# Side-chain substitutions in a minibinder against a Herbaspirillum DUF2384 protein

The starting design was a helical minibinder of 82 residues, modelled against a DUF2384 domain-containing protein from Herbaspirillum. It lay across helices and a loop of the target, making most of its contacts through its own first and third helices. All structures and binding effects described here were computed, and none was measured experimentally.

Target sequence: MQNPKFETAPIFANNVSGFLAFLRIDEESTIISPRRFSLALSIDVRTLAADAAIHQNTILHAPASESVQRHLRDSLRIIRASIDISGHVEKSIFWYKNSHIPLFDYMTAQTLVSKGRTDDLMRYLQSLDIGFTG

Starting design: MTEREKDLKELRKLLKRQLFMVGLPKEKAEKVAEKYIKNITDEQLKKFRKFKKPMKKQVKAQKEFFKKTGKTELLKEFEELA

Folding the sequences together gives this model.
Amino acid sequence: MQNPKFETAPIFANNVSGFLAFLRIDEESTIISPRRFSLALSIDVRTLAADAAIHQNTILHAPASESVQRHLRDSLRIIRASIDISGHVEKSIFWYKNSHIPLFDYMTAQTLVSKGRTDDLMRYLQSLDIGFTG
Amino acid sequence: MTEREKDLKELRKLLKRQLFMVGLPKEKAEKVAEKYIKNITDEQLKKFRKFKKPMKKQVKAQKEFFKKTGKTELLKEFEELA
Repeated sequence: MQNPKFETAPIFANNVSGFLAFLRIDEESTIISPRRFSLALSIDVRTLAADAAIHQNTILHAPASESVQRHLRDSLRIIRASIDISGHVEKSIFWYKNSHIPLFDYMTAQTLVSKGRTDDLMRYLQSLDIGFTG
Repeated sequence: MTEREKDLKELRKLLKRQLFMVGLPKEKAEKVAEKYIKNITDEQLKKFRKFKKPMKKQVKAQKEFFKKTGKTELLKEFEELA
């Protein structure tokens, strides 16, 4: 039995496939684990619930429910898109949680996903990737 | 230098750094930031004045992140955007 206080997410760096595999509830599933997602982002269940506008009990007792999974998929879409630009998992997680985006009224990516603006943010990130050559 | 000119200079620096954090190369971050500044509205500048302090705190946090994770090359590039 592992000591829970030592359970943390690994450092993924440029290992995007390792990051995505870590998030799955098990090796044979496409279901994203809310617990592992929270570990990777260094957030607690209260924060995840607030971001998703879902009761904590739904996250805890029905992690595979569509409402929970929709939020996790939307969040992961943005984080993956950022990793595609940055090449670094932890840098993209830091950006997702903390970086104010002037074009979106200084909201963070995390806030934009919470507000249902995921598609708008995806278009923004895609515009940055396409314009690399300037 | 007018207050508007000071604010735009500061916003340019902070915007380049935000664009670098999402992953843009330094040259592209500068081009995107200049386009935003060129087309900025009075409403957008007023919003920046409200968020100037949080943005400056974010720069400090970003530097500490690079230091704590040993990303010396990224820190060097980040500081060159000043």

On the target's helical surface, binder Met21 and Phe65 met Lys91 and Phe94, and binder Val22 met Trp95. Along the target loop, His100 was flanked by binder Met55 and Gln58, Pro102 by binder Leu15 and Gln18, and Tyr106 by binder Lys47, Phe48, Phe51 and Met55. Binder Leu19, Leu24, Pro25 and Lys28 covered the target's C-terminal region around Leu128 and Phe132. Each trial was made on the running best, initially this design, and compared with it.

## The His100 loop and the neighbouring helical surface

Trial 1 combined Q18M, F20Q and Y36H, which together were predicted to be very harmful. In helix 1, binder Gln18 had rested against target Pro102, whereas methionine only grazed Ser99 and His100. Binder position 20 lost its backbone hydrogen bond to target Lys91, and the adjacent Met21 lost target Phe94. His36 in helix 2 preserved the tyrosine's contact with target Leu103. A loosening of helix 1 seemed the likely cause, although no single substitution could be blamed, and the starting design was retained.

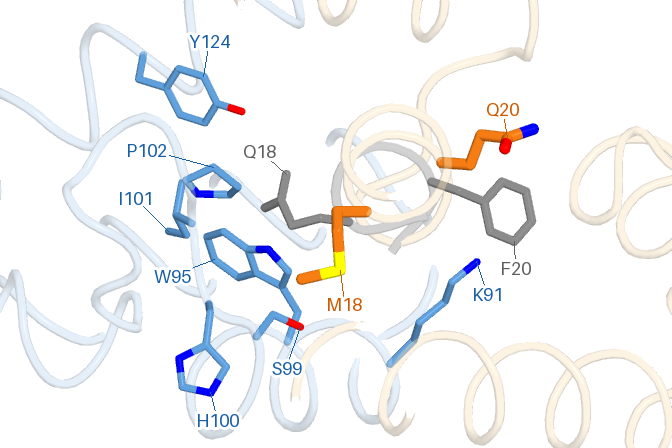
Q18M and F20Q near target Lys91, Ser99, His100 and Pro102, with old side chains in gray, new ones in orange and target residues in blue. Here and below, any dashes link polar atoms that lie close in one sampled model; the text goes by what most predictions agree on, which may be fewer bonds.

In trial 2, P54L was predicted to be helpful. The proline in binder helix 3 had scarcely reached target His100, while leucine lay against it. Elsewhere, binder Val22 gained target Ile85 and binder Gln58 lost target Asn98. Better cover for the histidine may have contributed, as may the removal of a proline, which tends to strain helices. This variant became the running best.

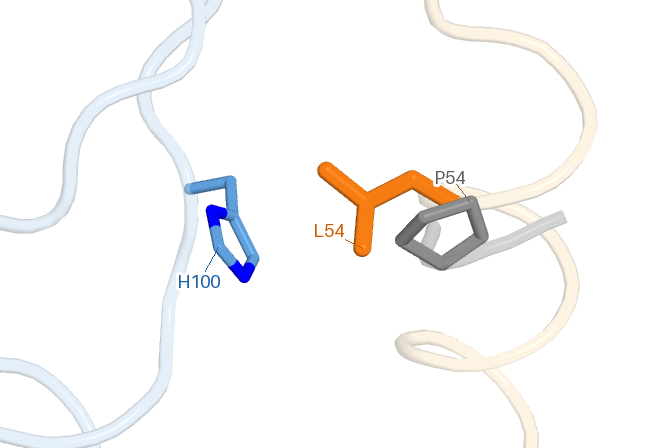
P54L beside target His100.

Q58N, in trial 3, was predicted to be harmless but brought no gain. Binder Gln58 in helix 3 had leaned on target Ser99 and His100. The shorter asparagine stayed against His100 and hydrogen-bonded to the target backbone at Asn98 and His100, while binder Val22 lost Ile85. Such bonds replace bonds to water, which may explain the lack of net benefit. Gln58 was kept.

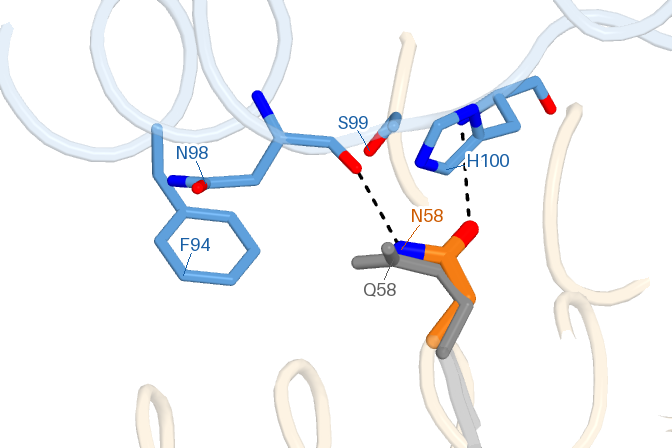
Q58N with target Asn98, Ser99 and His100.

Trial 4 introduced M21I, L54A and Q62N, a set predicted to be strongly harmful. Binder Ile21 in helix 1 kept the methionine's contact with target Phe94 and added Trp95, and binder Ala54 still reached target His100. In helix 3, Asn62 remained on target Phe94 but lacked the glutamine's hydrogen bond to Ser99. These modest changes did not readily explain so large a penalty. A poor fit of the β-branched isoleucine or the small surface of alanine could have contributed, and the set was discarded.

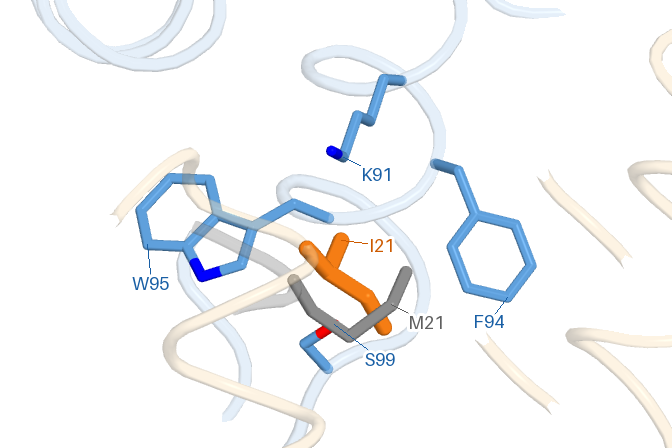
M21I with target Phe94 and Trp95.

Trial 5 introduced M21F, L54I and Q62N, a set predicted to be helpful. Where methionine had met target Phe94, binder Phe21 lay against both Phe94 and Lys91, and a backbone hydrogen bond to Lys91 passed to it from binder Phe20. Ile54 maintained the contact with target His100, while Asn62 lost the Ser99 bond and only brushed Phe94. Binder Met55 gained target Pro102, but Val22 lost Ile85 and Gln58 lost its close fit against His100.

Because trial 4 also contained Q62N, the difference between the two lay at positions 21 and 54. An aromatic ring plausibly suited the surface formed by target Phe94 and the aliphatic stem of Lys91, though its effect was not separated from that of Ile54. All three substitutions were carried forward.

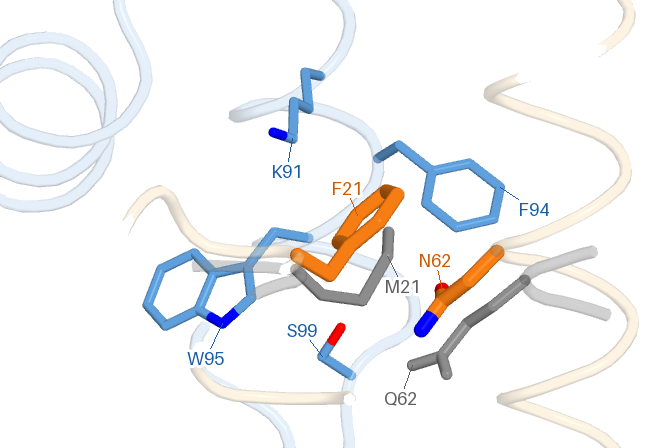
M21F and Q62N with target Lys91, Phe94, Trp95 and Ser99.

## Around target Tyr106, Phe94 and Lys91

The substitution in trial 6, F51N, was predicted to be harmless. Asparagine in binder helix 3 sat against target Tyr106, as phenylalanine had. A ring appeared unnecessary here, perhaps because other binder side chains also surrounded the tyrosine. With nothing gained, the running best was unchanged.

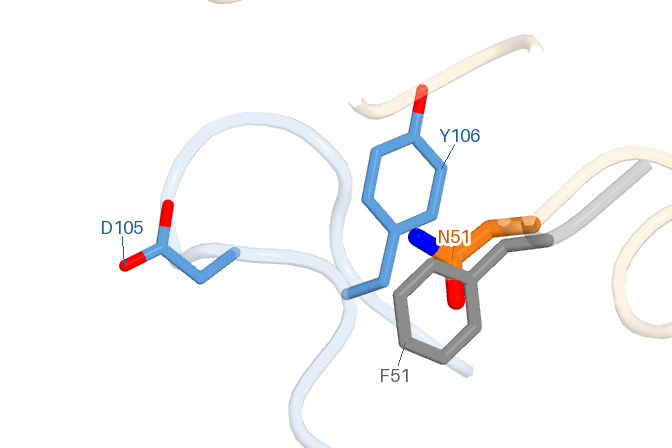
F51N beside target Asp105 and Tyr106.

For N62F in trial 7, the prediction was neutral. Phenylalanine turned the asparagine's marginal contact with target Phe94 into a full one. Binder Ala61 also reached Phe94, and Val22 regained target Ile85. The contacts did not show why this extra nonpolar packing brought no advantage, and Asn62 stayed.

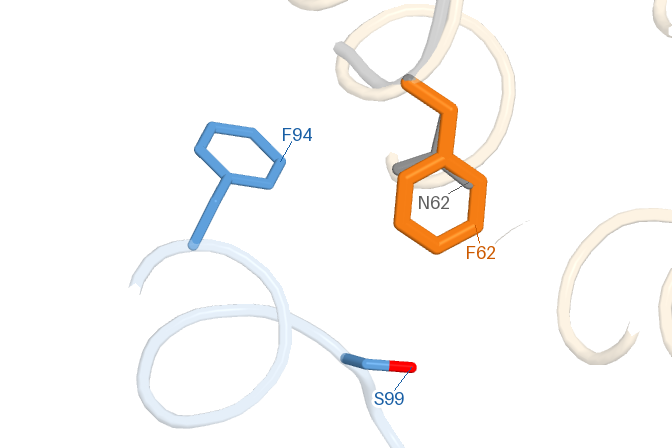
N62F with target Phe94 and Ser99.

Together, F21M, P25D and N62E were predicted to be harmful in trial 8. The restored binder Met21 touched target Phe94 but not Lys91, and the backbone hydrogen bond returned to binder Phe20. Neither proline nor aspartate at binder loop position 25 made a lasting contact. Glu62 lay against target Phe94 and bonded to Ser99, while binder Gln18 lost a hydrogen bond to the His100 backbone and Met55 lost Pro102. The result was consistent with a preference for phenylalanine at position 21, without isolating it. None of the three was kept.

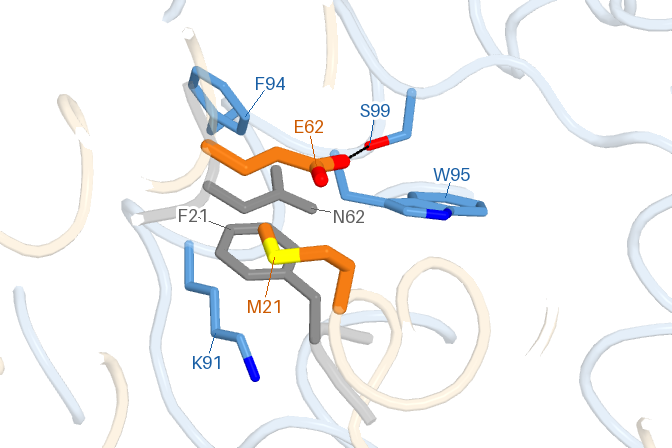
F21M and N62E with target Lys91, Phe94 and Ser99.

Trial 9 comprised F21W, V32F and K71R, and its predicted effect was severely harmful. Binder Trp21 contacted target Lys91, Phe94 and Trp95 but lacked the backbone hydrogen bond to Lys91. Position 32 in helix 2 exchanged target Leu128 for Phe132, and the loop residue Arg71 bonded to target His88, which lysine had only skimmed. Helix 1 gained contacts with target Ile101 and Tyr106, yet binder Gln18 lost its bond to His100, Met55 lost Pro102 and Gln58 lost Ser99. The larger side chains may have disturbed the binder's seating on the loop, and the variant was dropped.

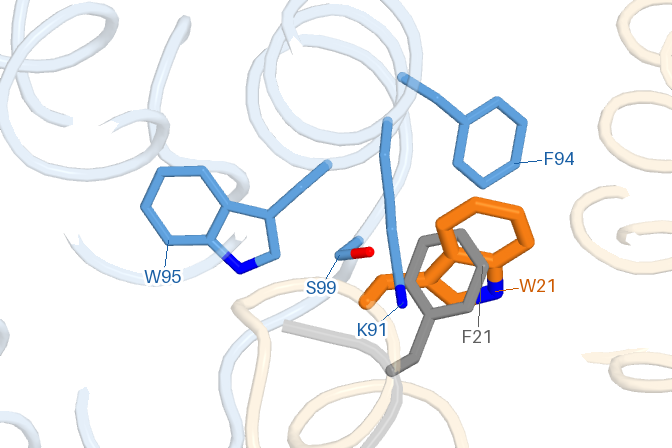
F21W among target Lys91, Phe94 and Trp95.

F20Y alone, in trial 10, was predicted to be harmful. Binder Phe20 had been in marginal contact with target Lys91, whereas tyrosine lay along it and formed both side-chain and backbone hydrogen bonds. However, the binder shifted on the target. Its Leu11 and Leu14 reached target Tyr106, but Lys47 left that residue, Gln18 lost its bond to the His100 backbone, and Phe21 lost its bond to Lys91. The local gain apparently cost more elsewhere, so Phe20 was retained.

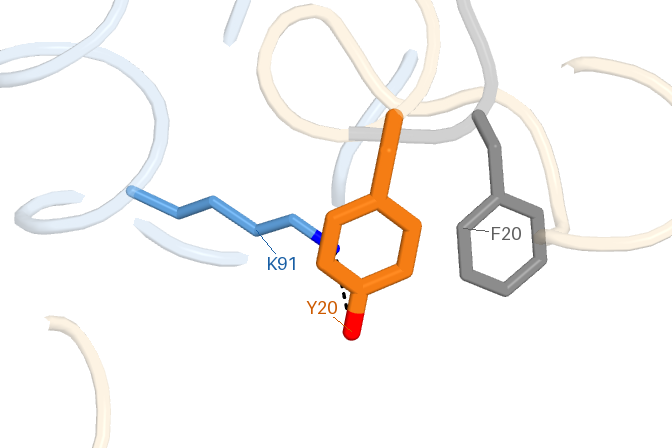
F20Y beside target Lys91.

## The target's C-terminal helix and the Ile85–His88 region

Trial 11 tested K28S, which was predicted to be harmless. Lys28 in binder helix 2 had hydrogen-bonded to the backbone of target Leu128, and serine made no consistent contact, although binder Val22 regained target Ile85. The bond from the flexible lysine therefore seemed dispensable. The substitution offered no improvement and was not adopted.

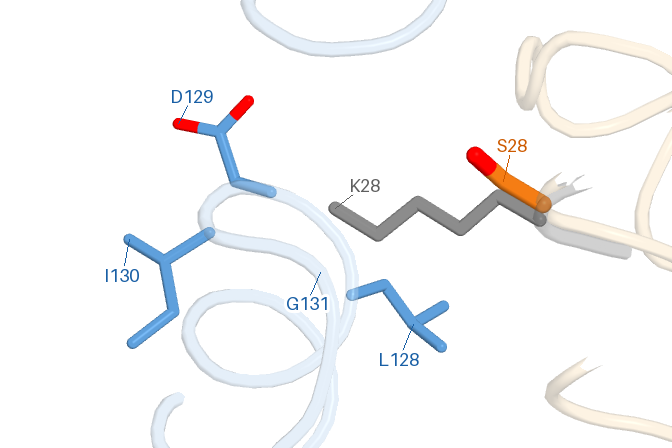
K28S near target Leu128, Asp129, Ile130 and Gly131.

Trial 12 tested V22L, which was predicted to be helpful. Valine in binder helix 1 had contacted target Trp95, and leucine kept that contact while extending to Ile85 and Leu125. The longer side chain probably filled the hydrophobic space among these residues more completely, and leucine also favors helices more than valine does. Contact with Ile85 had appeared without benefit in trials 7 and 11, suggesting that reaching it was not sufficient. Leu22 entered the running best.

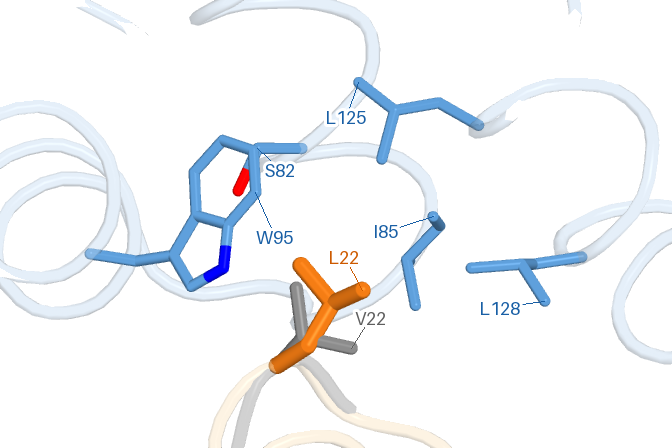
V22L among target Ile85, Trp95 and Leu125.

A neutral effect was predicted for K71N in trial 13. Lysine in this binder loop had only glanced off target His88, and asparagine made no persistent contact. There was probably little to lose at so peripheral a site, and Lys71 remained.

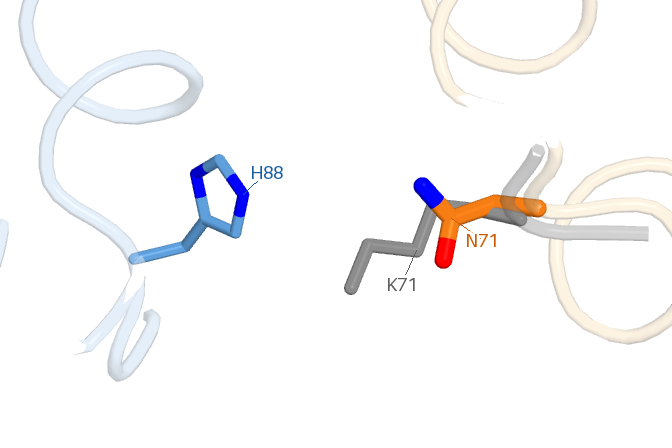
K71N near target His88.

## The target loop from Asn98 to Tyr106

In trial 14, L15H was predicted to be harmless. Histidine in binder helix 1 rested on target Pro102, as leucine had. Binder Gln18 traded its bond to the His100 backbone for contact with Pro102, which binder Met55 gave up. These changes may have roughly balanced, and the running best kept Leu15.

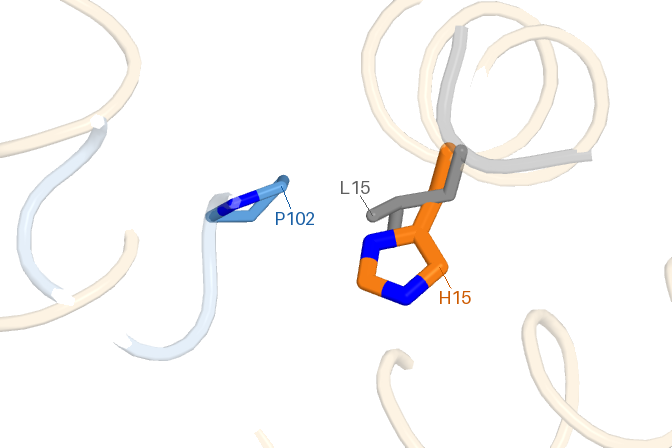
L15H beside target Pro102.

L11F, F51N and Q58N made up trial 15 and were jointly predicted to be neither helpful nor harmful. Binder position 11 in helix 1 went from grazing target Tyr106 to lying on Pro102, and Asn51 preserved the contact with Tyr106. Asn58 kept the glutamine's interactions with target Ser99 and the His100 backbone, adding hydrogen bonds to the Asn98 backbone and the His100 side chain. Binder Leu15 lost Pro102, and Lys47 lost Asp105 and Tyr106, possibly offsetting those gains. The set was not carried forward.

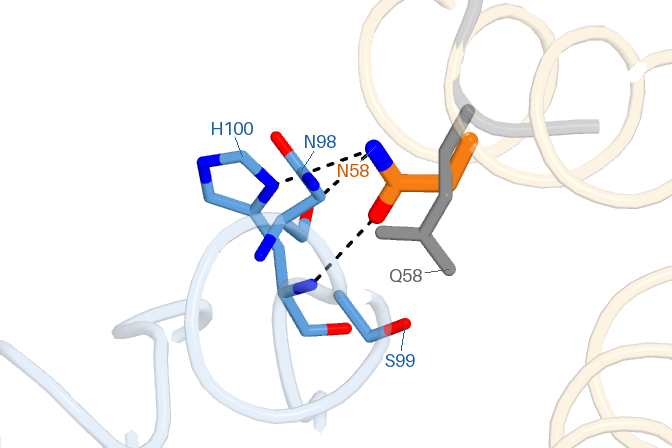
Q58N alongside target Asn98, Ser99 and His100.

Q18K, in trial 16, was predicted to be harmful. Like glutamine, lysine in binder helix 1 bonded to the backbone of target His100, and it added a bond to Ser99. Binder Gln58 also gained hydrogen bonds to the loop and Phe51 reached His100, but Phe21 lost contact with target Trp95. That loss, or the cost of partly burying a charge without an acidic partner, may have outweighed the new bonds. Gln18 was retained.

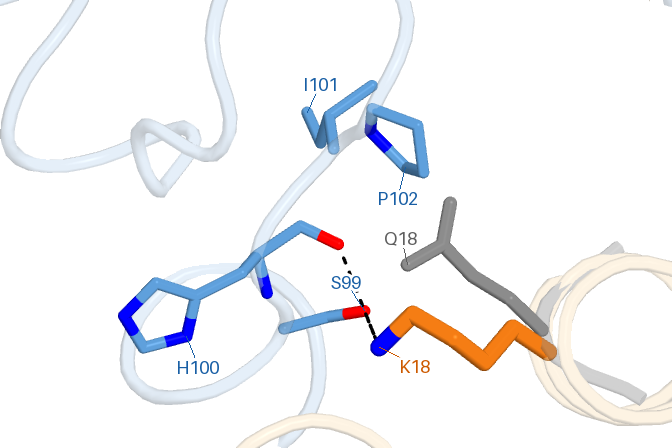
Q18K with target Ser99, His100, Ile101 and Pro102.

## The interface as a whole

The best design overall came from trial 12. It differed from the start by M21F, V22L, P54I and Q62N, was predicted to be a far better binder, and had a confidently modelled interface.

Final design: MTEREKDLKELRKLLKRQLFFLGLPKEKAEKVAEKYIKNITDEQLKKFRKFKKIMKKQVKANKEFFKKTGKTELLKEFEELA

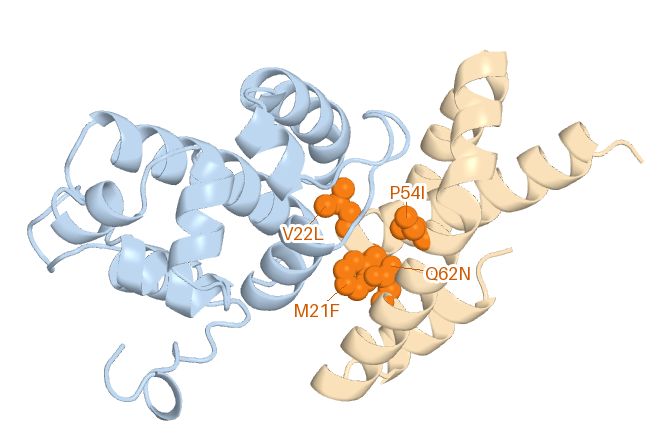
The whole final complex, with the target in pale blue, the binder in pale orange and the side chains that differ from the start as orange spheres.

The predictions favored a binder that covered the target's helical surface with well-fitted nonpolar side chains. The clearest case was leucine at binder position 22, spanning target Ile85, Trp95 and Leu125. Phenylalanine at position 21, against target Lys91, Phe94 and Trp95, also appeared preferable, although it was only ever changed alongside other residues. Binder Phe65 and Phe66 completed this patch, and Leu24 and Val32 covered target Leu128.

Along the target loop, the favored arrangement had leucine or isoleucine at binder position 54 against His100, with neutral amides at positions 18 and 58 bonding to the backbone. Binder Leu15, Tyr36 and Met55 covered target Pro102, Phe48 and Phe51 met Tyr106, and Lys47 formed a salt bridge with Asp105. Binder positions 15, 28, 51, 58, 62 and 71 tolerated the single substitutions tried.

The predictions argued against proline at binder position 54, lysine at 18 and tyrosine at 20, and less directly against isoleucine, methionine or tryptophan at 21. Added hydrogen bonds or bulk were not reliably rewarded, particularly when they disturbed the seating of Phe21 on the target helix or of the binder along the His100 loop.